A lone tryptophan marks the site on our target, a MerR family transcriptional regulator from Actinomycetota. The binder is a 75-residue minibinder with four helices.

Target sequence: MGMTVGAAATATGVSAKAVRLWESKGLLPPTERTEAGYRVFTDDDLDVLRFIRQAKTLGLTLPEIKDIIDLQRDGATPCGRVTELLDTHIAEIDRTLADLRALRRSLATARQNAREGQRRGQGAVVCRIIENHTDRGESPTIGDTEG

Starting binder: SEEERERDRLVDRLAAMLAANPDGDEEGMRPASAALQEIILTSSESALETLRRLARKTSPAQALAVFAFFYRGQQ

A model of the two together, with the target as the first chain:
């Protein structure tokens, strides 16, 4: 005997809204329904829900996840496709990390310029740190972010 | 589309939650992290795209903070 969408959502740690969306996107196989039309979830369905949750957490898109699931249902081995998708997402993450590293280098340069100005006795660093950073010089400290 | 409007509504709600917790304390971050999970799970796009949308609606620092909090809880 299967379980309701609410019970399946609870068992897999997702919202019932997420489960219904995934069903509407074709990520779940056809299965038994009540006469009222409610889907009956099996243990195999729960495994698919757990897979979708994990793949979404890793950052995959729903269309990508559907591709993987369809390959598996067709009897193919999806390992090659999964590897391609992971490589694509890793490359995108790497580009984002590079952009953040560039920002970090800019902040370190501005800080070094401020420290150099302080050693030379330049006490008014408020505007000069920001101004010099934008002109490849010393900058003030007003760019700090508090979390 | 309706999916995009719902996603944007959820992102706006999360941004408001983050604005209400400027110091990033754990009490406020737990519900923000749960809201983030719902966006990630119900969006067709990648988690990185969700990060970019959130950073535009609030700030990069707050967006990174809630993402870091969420992924620490996944370990």
């Amino acid at each position: 005997m299967g379980m309701t969408v609410g019970a399946a959502a609870t068992a897999t740690g997702v919202s019932a809204k997420a489960v219904r969306l995934w069903e509407s996107k074709g990520l779940l196989p056809p299965t038994e329904r009540t006469e009222a039309g409610y889907r009956v979830f099996t243990d195999d369905d729960l495994d698919v829900l757990r897979f979708i949750r994990q793949a979404k957490t890793l950052g995959l898109t729903l269309p990508e996840i559907k591709d993987i699931i369809d390959l598996q249902r067709d009897g193919a081995t999806p390992c090659g496709r999964v590897t391609e998708l992971l490589d694509t997402h890793i490359a995108e993450i790497d580009r984002t990390l590079a952009d953040l590293r560039a920002l970090r280098r800019s902040l370190a340069t501005a800080r070094q310029n401020a420290r150099e100005g302080q050693r030379r006795g330049q006490g008014a660093v408020v505007c000069r740190i920001i101004e010099n950073h934008t002109d490849r010089g010393e900058s003030p400290t007003i760019g700090d972010t508090e979390g | 589309s309706e999916e995009e409007r719902e996603r944007d509504r959820l992102v706006d709600r999360l941004a408001a939650m983050l604005a209400a917790n400027p110091d990033g304390d754990e009490e406020g971050m737990r519900p923000a992290s749960a809201a983030l999970q719902e966006i990630i799970l119900t969006s067709s796009e990648s988690a990185l795209e969700t990060l970019r949308r959130l950073a535009r609606k609030t700030s990069p620092a707050q967006a990174l903070a809630v993402f870091a909090f969420f992924y620490r809880g996944q370990q």

All structures and outcomes here are model predictions, untested by experiment.

At the start, the binder's L41, in helix 2, rests against that tryptophan, W22. The following loop meets the target's K56 and L62, while helices 1, 3 and 4 reach its K17 and K25, its E92 and its T57, respectively. Each trial makes substitutions in the parent sequence, the best design so far, and is judged against it.

## Trial 1: Helix 2

Q: What happens with Q37F and T42V in the binder's helix 2?

A: The pair is predicted to boost binding. Q37 hydrogen-bonded to the backbone of the target's G13, whereas F37 lies against the target's R53, whose long side chain can accommodate an aromatic ring. V42 touches the target's A18 as threonine did, with a methyl replacing the hydroxyl. More nonpolar contact may explain the gain, though neither substitution is tested alone. Both enter the parent sequence.

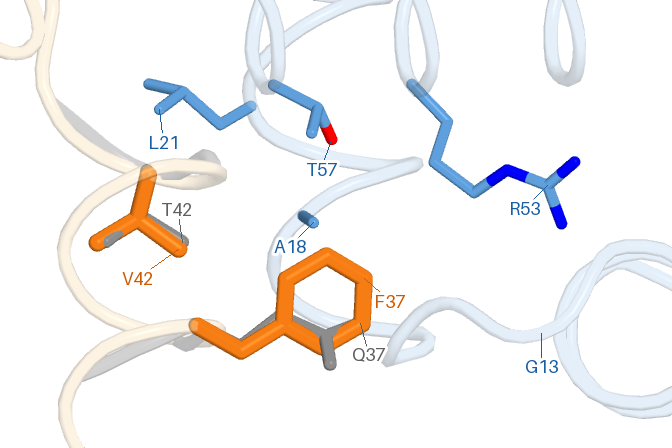
Q37F and T42V near the target's G13, A18 and R53, with old side chains gray, new ones orange and target residues blue. Throughout, dashed lines are the polar contacts of just the one model drawn; the discussion ignores those that don't recur across predictions.

## Trial 2: Positions 41 and 43

Q: How does the binder respond to L41P and S43A?

A: Together they are predicted to be severely damaging, and the binder has no reliable placement. L41 nestled among the target's V14, W22 and R53, with a backbone hydrogen bond to W22, and the backbone of S43 bonded to the target's K56. Proline lacks an amide hydrogen and could distort this end of helix 2.

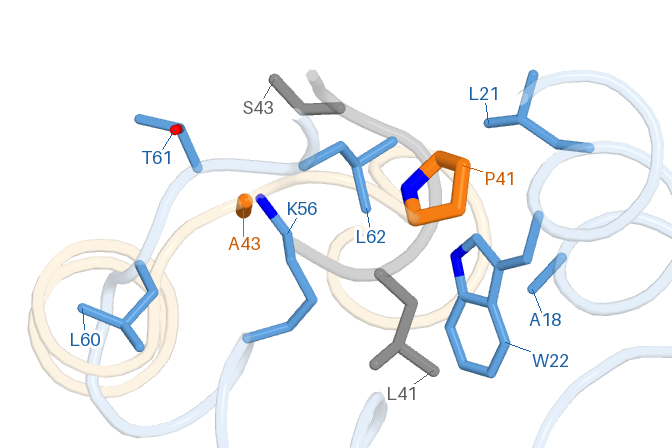
L41P and S43A, overlaid on the earlier pose, near the target's W22 and K56.

## Trial 3: From helix 2 to helix 3

Q: What about F37Q, I40M, S44D and A47S?

A: The set is predicted to diminish binding sharply. Residues 37 and 40 now only graze their target partners, R53 and K56. D44 touches the target's L62 but lacks serine's backbone-to-backbone hydrogen bond, and S47 loses alanine's equivalent bond to the target's G59. The loosening is too widespread to blame on one substitution.

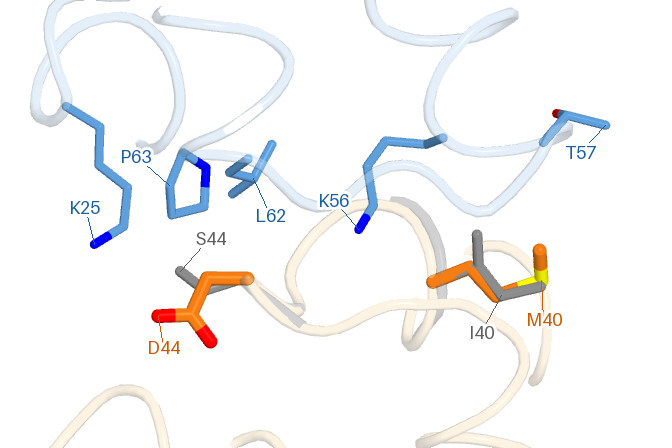
S44D and I40M beside the target's K56, T57 and L62.

## Trial 4: Positions 44 and 48

Q: What follows from S44G in the loop and L48Q in helix 3?

A: This combination is predicted to be damaging. Yet G44 keeps the backbone bond to the target's L62, Q48 touches the target's E92 as leucine did, and the binder's L64 gains contact with the target's L100. The contacts do not explain the loss, though glycine may make the loop too flexible.

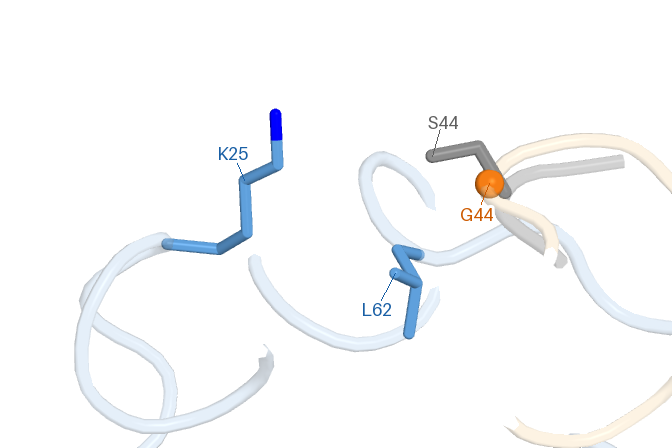
S44G with the target's K25 and L62.

## Trial 5: Either side of the loop

Q: How do F37Y, V42F, S46A and R52V fare?

A: A large drop in binding is predicted, with no dependable pose. The binder's S46 and R52 had only glancing contacts, whereas F37 and V42 sat against the target's R53 and A18. A phenyl ring may be too bulky for valine's place, although its effect is not isolated.

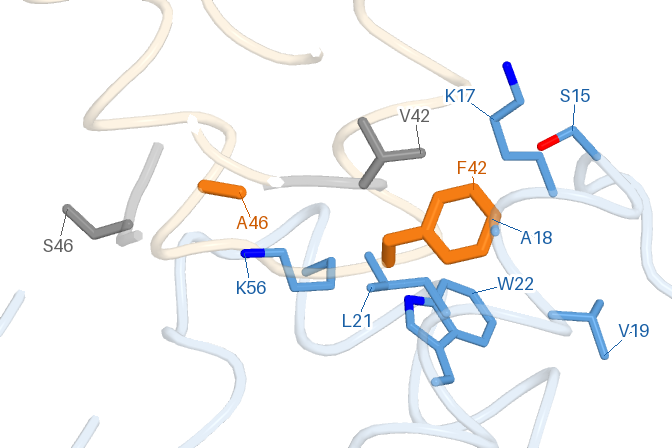
V42F and S46A, superimposed on the earlier pose, near the target's A18, L21 and K56.

## Trial 6: Positions 38 and 44

Q: What do E38S and S44Y do?

A: They are predicted to be highly damaging, leaving the binder's position uncertain. E38 hydrogen-bonded to the target's S15, which a short serine may not reach. S44 lay backbone to backbone with the target's L62, an approach that tyrosine could crowd.

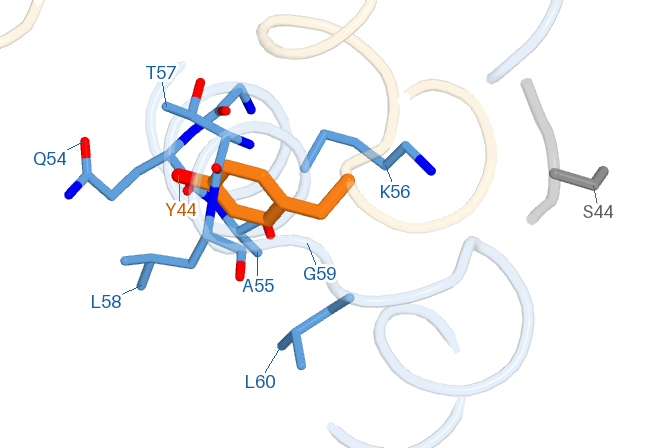
S44Y, placed on the earlier pose, with the target's K56, G59 and L60.

## Trial 7: Positions 41 and 45

Q: Where do L41V and E45R lead?

A: Predicted binding falls steeply. V41 keeps its contact and backbone bond with the target's W22, but touches A18 in place of V14 and R53. R45 keeps the backbone bond to the target's K56 while bringing positive charge near that lysine. Shorter reach or charge repulsion could be responsible. New packing of the binder's E6 and S44 on the target's K17 and L62 does not compensate.

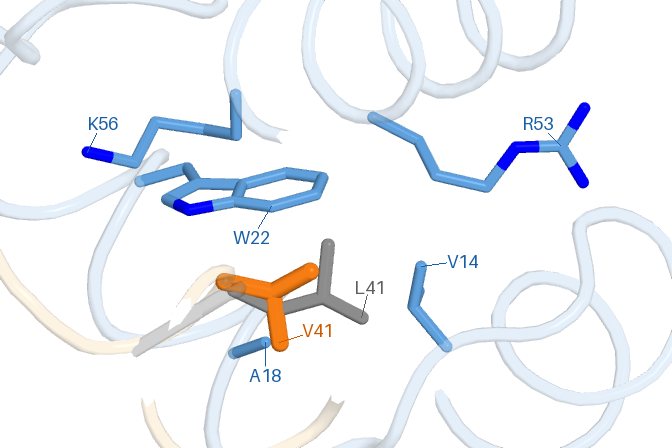
L41V among the target's V14, A18, W22 and R53.

## Trial 8: Helices 3 and 4

Q: What is the effect of L48Q, L51F, Q62R and G73Q?

A: The set is predicted to be advantageous. Where leucine simply touched the target's E92, Q48 lies against E92 and I93, and hydrogen-bonds to T96 and the E92 backbone. F51 reaches the target's T96 and L100, where L51 had no lasting contact. Binder positions 62 and 73 have no steady partner before or after.

An amide for the polar groups and a ring for the nonpolar surface plausibly suit this target helix. But Q48 made no such bonds in trial 4, so its value may depend on its neighbours. All four substitutions join the parent sequence.

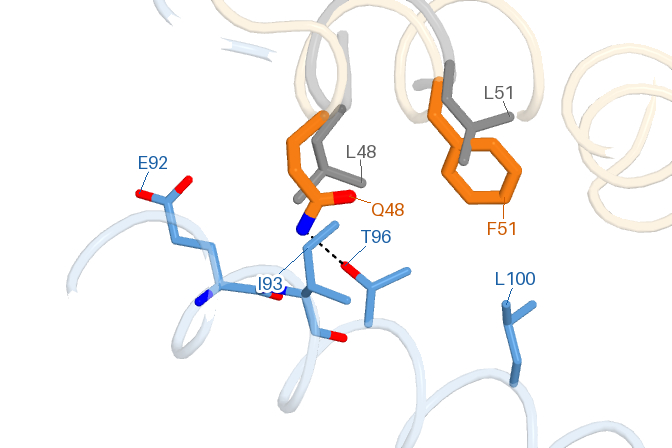
L48Q and L51F against the target's E92, I93, T96 and L100.

## Trial 9: Across the interface

Q: What comes of E6D, V42L, S43D and F70K?

A: These are predicted to diminish binding greatly, and no convincing pose emerges. In the parent sequence, E6 forms a salt bridge with the target's K17, while V42, S43 and F70 meet its A18, K56 and T57. Leucine may crowd position 42, and lysine would replace ring packing with a charge near a basic surface.

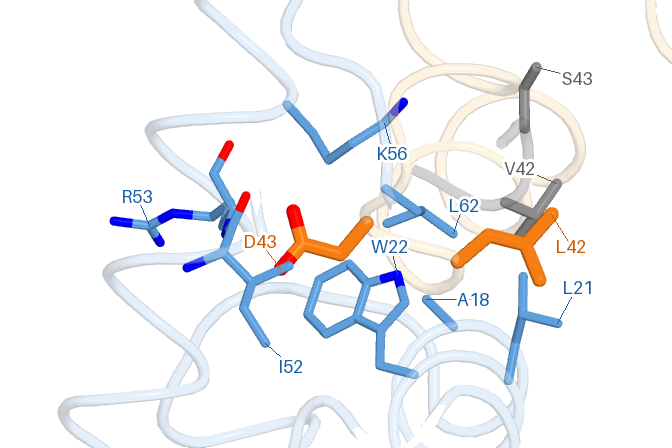
S43D and V42L, overlaid on the earlier pose, near the target's A18, W22 and K56.

## Trial 10: Acids and a proline

Q: How does the binder take E3Q, E6D, E38D and P60E?

A: The result is predicted to be very damaging. Q3 trades a salt bridge with the target's K25 for a hydrogen bond, and touches its L21. D6 keeps the salt bridge to the target's K17 but loses the packing. D38 no longer holds the target's S15, and E60 only brushes the target's L103, where proline fitted closely. Glutamate's length may matter at 6 and 38, even though aspartate has the same charge.

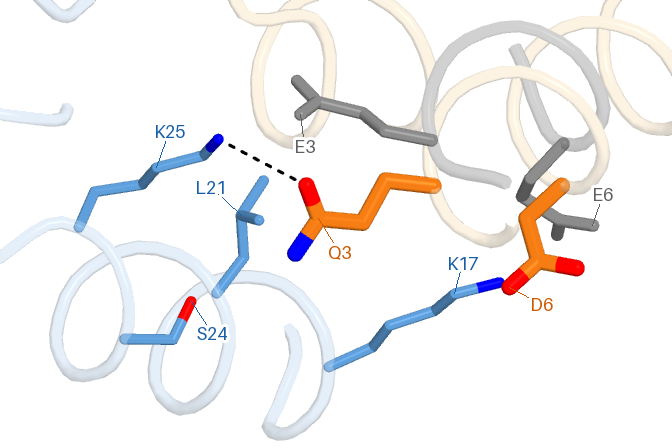
E3Q and E6D facing the target's K17, L21 and K25.

## Trial 11: Positions 12 and 35

Q: What changes with D12S in helix 1 and A35F in helix 2?

A: The pair is predicted to be tolerated, with binding about the same. Neither position touches the target steadily, before or after, which probably explains why even a new ring matters so little. The parent sequence stays as it is.

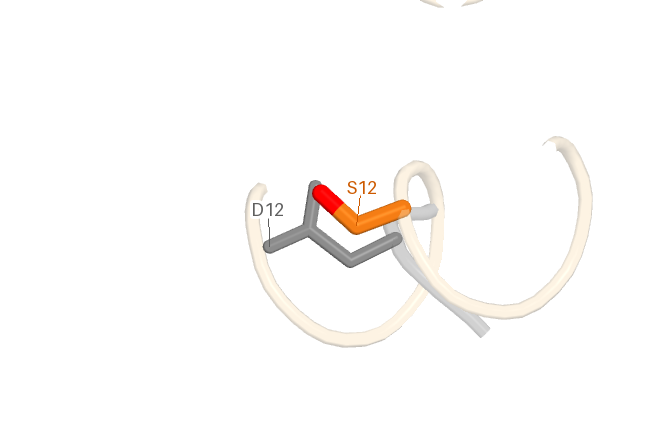
D12S, with no target residue near enough to draw.

## Trial 12: A proline and reversions

Q: What if A35P accompanies V42T, Q48L and R62Q, which restore starting residues?

A: Binding is predicted to diminish substantially. L48 touches the target's E92 and T96 but loses glutamine's hydrogen bonds and its contact with I93. T42 still meets the target's A18, and binder positions 35 and 62 remain without partners. The lost bonds may matter, as may proline's strain on helix 2, which phenylalanine at 35 would not impose.

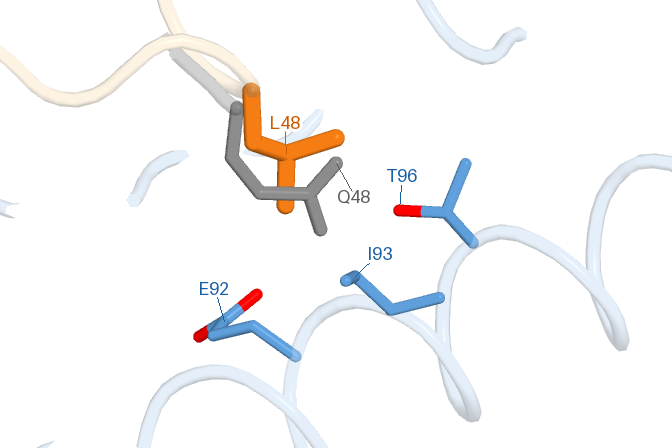
Q48L beside the target's E92, I93 and T96.

## Trial 13: Positions 40 and 70

Q: How do I40Q and F70T turn out?

A: They are predicted to be heavily damaging, and the model cannot place the binder with confidence. I40 and F70 covered the target's neighbouring K56 and T57. More polar replacements probably offer less to the carbon-rich parts of those side chains.

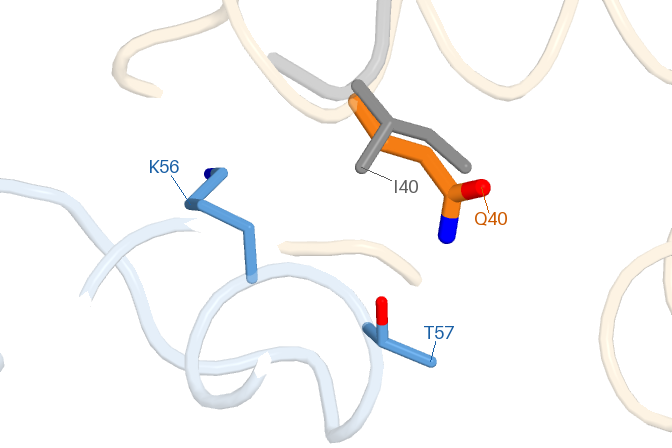
I40Q with the target's K56 and T57.

## Trial 14: Helix 2, loop and helix 4

Q: What results from F37Y, E38H, S44D and L64R?

A: A major loss of binding is predicted, without a trustworthy pose. Binder residues 37, 38 and 44 engaged the target's R53, S15 and L62, while L64 only skimmed its L100. S44D also accompanied a lost backbone bond in trial 3, so aspartate may fit this loop poorly.

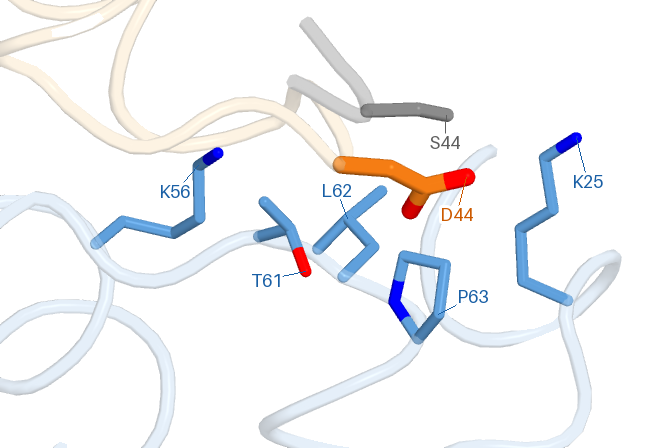
S44D, set on the earlier pose, near the target's T61, L62 and P63.

## Trial 15: Aromatic exchanges

Q: What should we expect from F37Y, E38Y, P60Y and F70L?

A: The group is predicted to be strongly damaging, and the docking is unresolved. Tyrosines alter the residues facing the target's R53, S15 and L103, perhaps overfilling those spaces, and leucine removes the ring on the target's T57. F37Y again appears only alongside other substitutions, so its own cost is unknown.

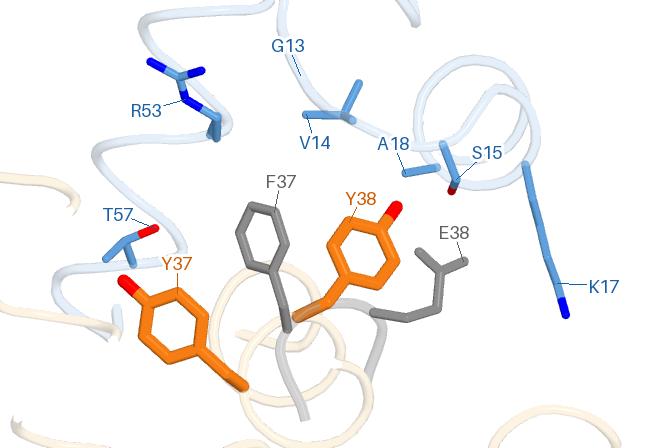
F37Y and E38Y, overlaid on the earlier pose, near the target's S15 and R53.

## Trial 16: Around the loop

Q: What do I40D, S44M, E45T and Q48R bring?

A: They are predicted to diminish binding drastically, with no settled pose. I40 and the E45 backbone engaged the target's K56, S44 met its L62, and Q48 bonded to its E92 and T96. Aspartate and arginine offer charges complementary to K56 and E92, but that may not replace a close fit.

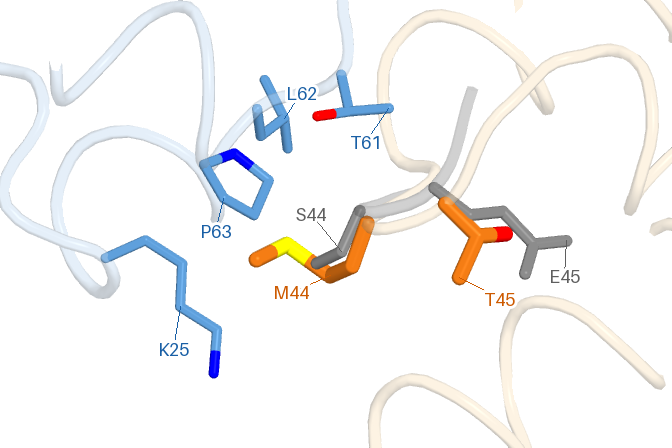
S44M and E45T near the target's T61, L62 and P63.

## Trial 17: Positions 33 and 35

Q: What happens when S33A is paired with A35F in helix 2?

A: Both together are predicted to be tolerated, leaving binding essentially unchanged. Neither position has a lasting target contact in either form. The binder's V42 picks up the target's L21 without apparent benefit, and the parent sequence is retained.

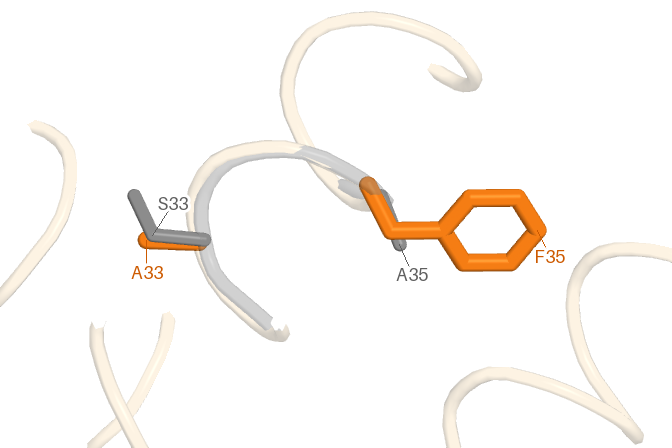
S33A and A35F, with no target residue close enough to show.

## Trial 18: Polar replacements

Q: How about E3Q, L41E, E45H and F70H?

A: The combination is predicted to be deeply damaging, and its pose is uncertain. L41E would put a carboxylate against the target's nonpolar V14 and W22, probably at a high cost in lost hydration. The others alter the residues that met the target's K25, K56 and T57, and may share the blame.

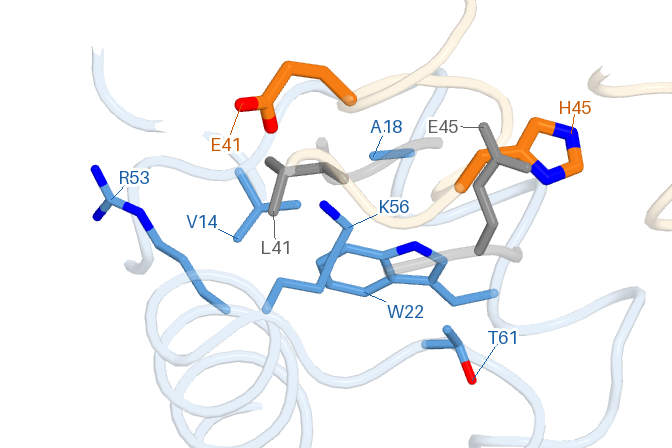
L41E and E45H with the target's V14, W22, R53 and K56.

## Trial 19: Helices 1 to 3

Q: What is the outcome of E6A, F37Y, L41F and Q48R?

A: Predicted binding is far weaker, with no credible placement. Alanine cannot form a salt bridge with the target's K17, tyrosine adds a hydroxyl near its R53, and arginine may not reproduce glutamine's bonds to its E92 and T96. F41 is nonpolar but may be the wrong shape beside the target's W22.

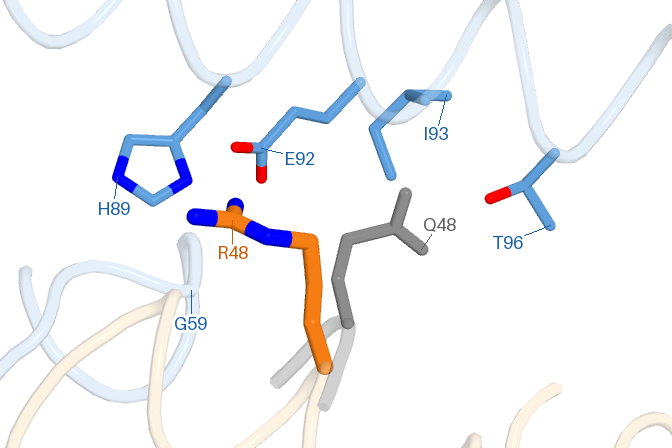
Q48R, superimposed on the earlier pose, near the target's E92, I93 and T96.

## What the target wants

The best design is the parent sequence from trial 8, carrying Q37F, T42V, L48Q, L51F, Q62R and G73Q. It is predicted to bind far better than the start, with a confidently modelled interface.

Final binder: SEEERERDRLVDRLAAMLAANPDGDEEGMRPASAALFEIILVSSESAQETFRRLARKTSPARALAVFAFFYRQQQ

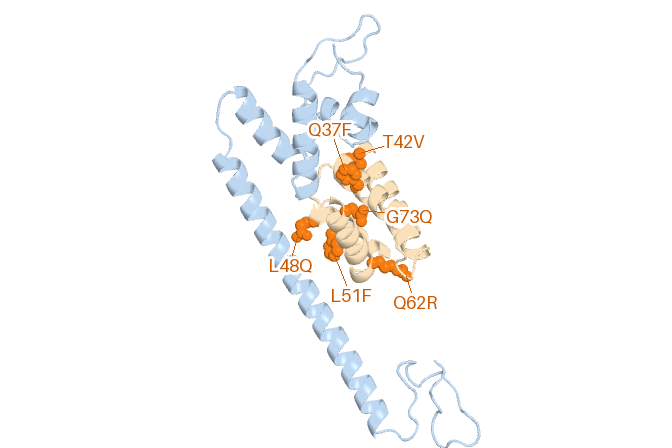
The final complex, with the target pale blue, the binder pale orange and side chains that differ from the start as orange spheres.

Since substitutions came in groups, each preference is an inference. In the binder's helix 2, the predictions favor nonpolar side chains of fitting size: leucine at 41 against the target's V14, W22 and R53, phenylalanine at 37 on R53, isoleucine at 40 on K56, and valine at 42 on A18. They favor keeping the binder's S43, S44, E45 and A47, whose backbones bond to the target's K56, L62 and G59.

Along the target helix running from E92 to L103, the favored binder residues are a hydrogen-bonding glutamine at 48, phenylalanine at 51 and proline at 60. The binder's F70, Y71 and Q74 cover the target's T57, and glutamates at 3, 6 and 38 reach the target's K25, K17 and S15.

The predictions argue against proline in helix 2, polar replacements at 40, 41 and 70, extra bulk at 42 and 44, and shortened glutamates. Binder positions 12, 33 and 35 accept some change, but show no predicted gain.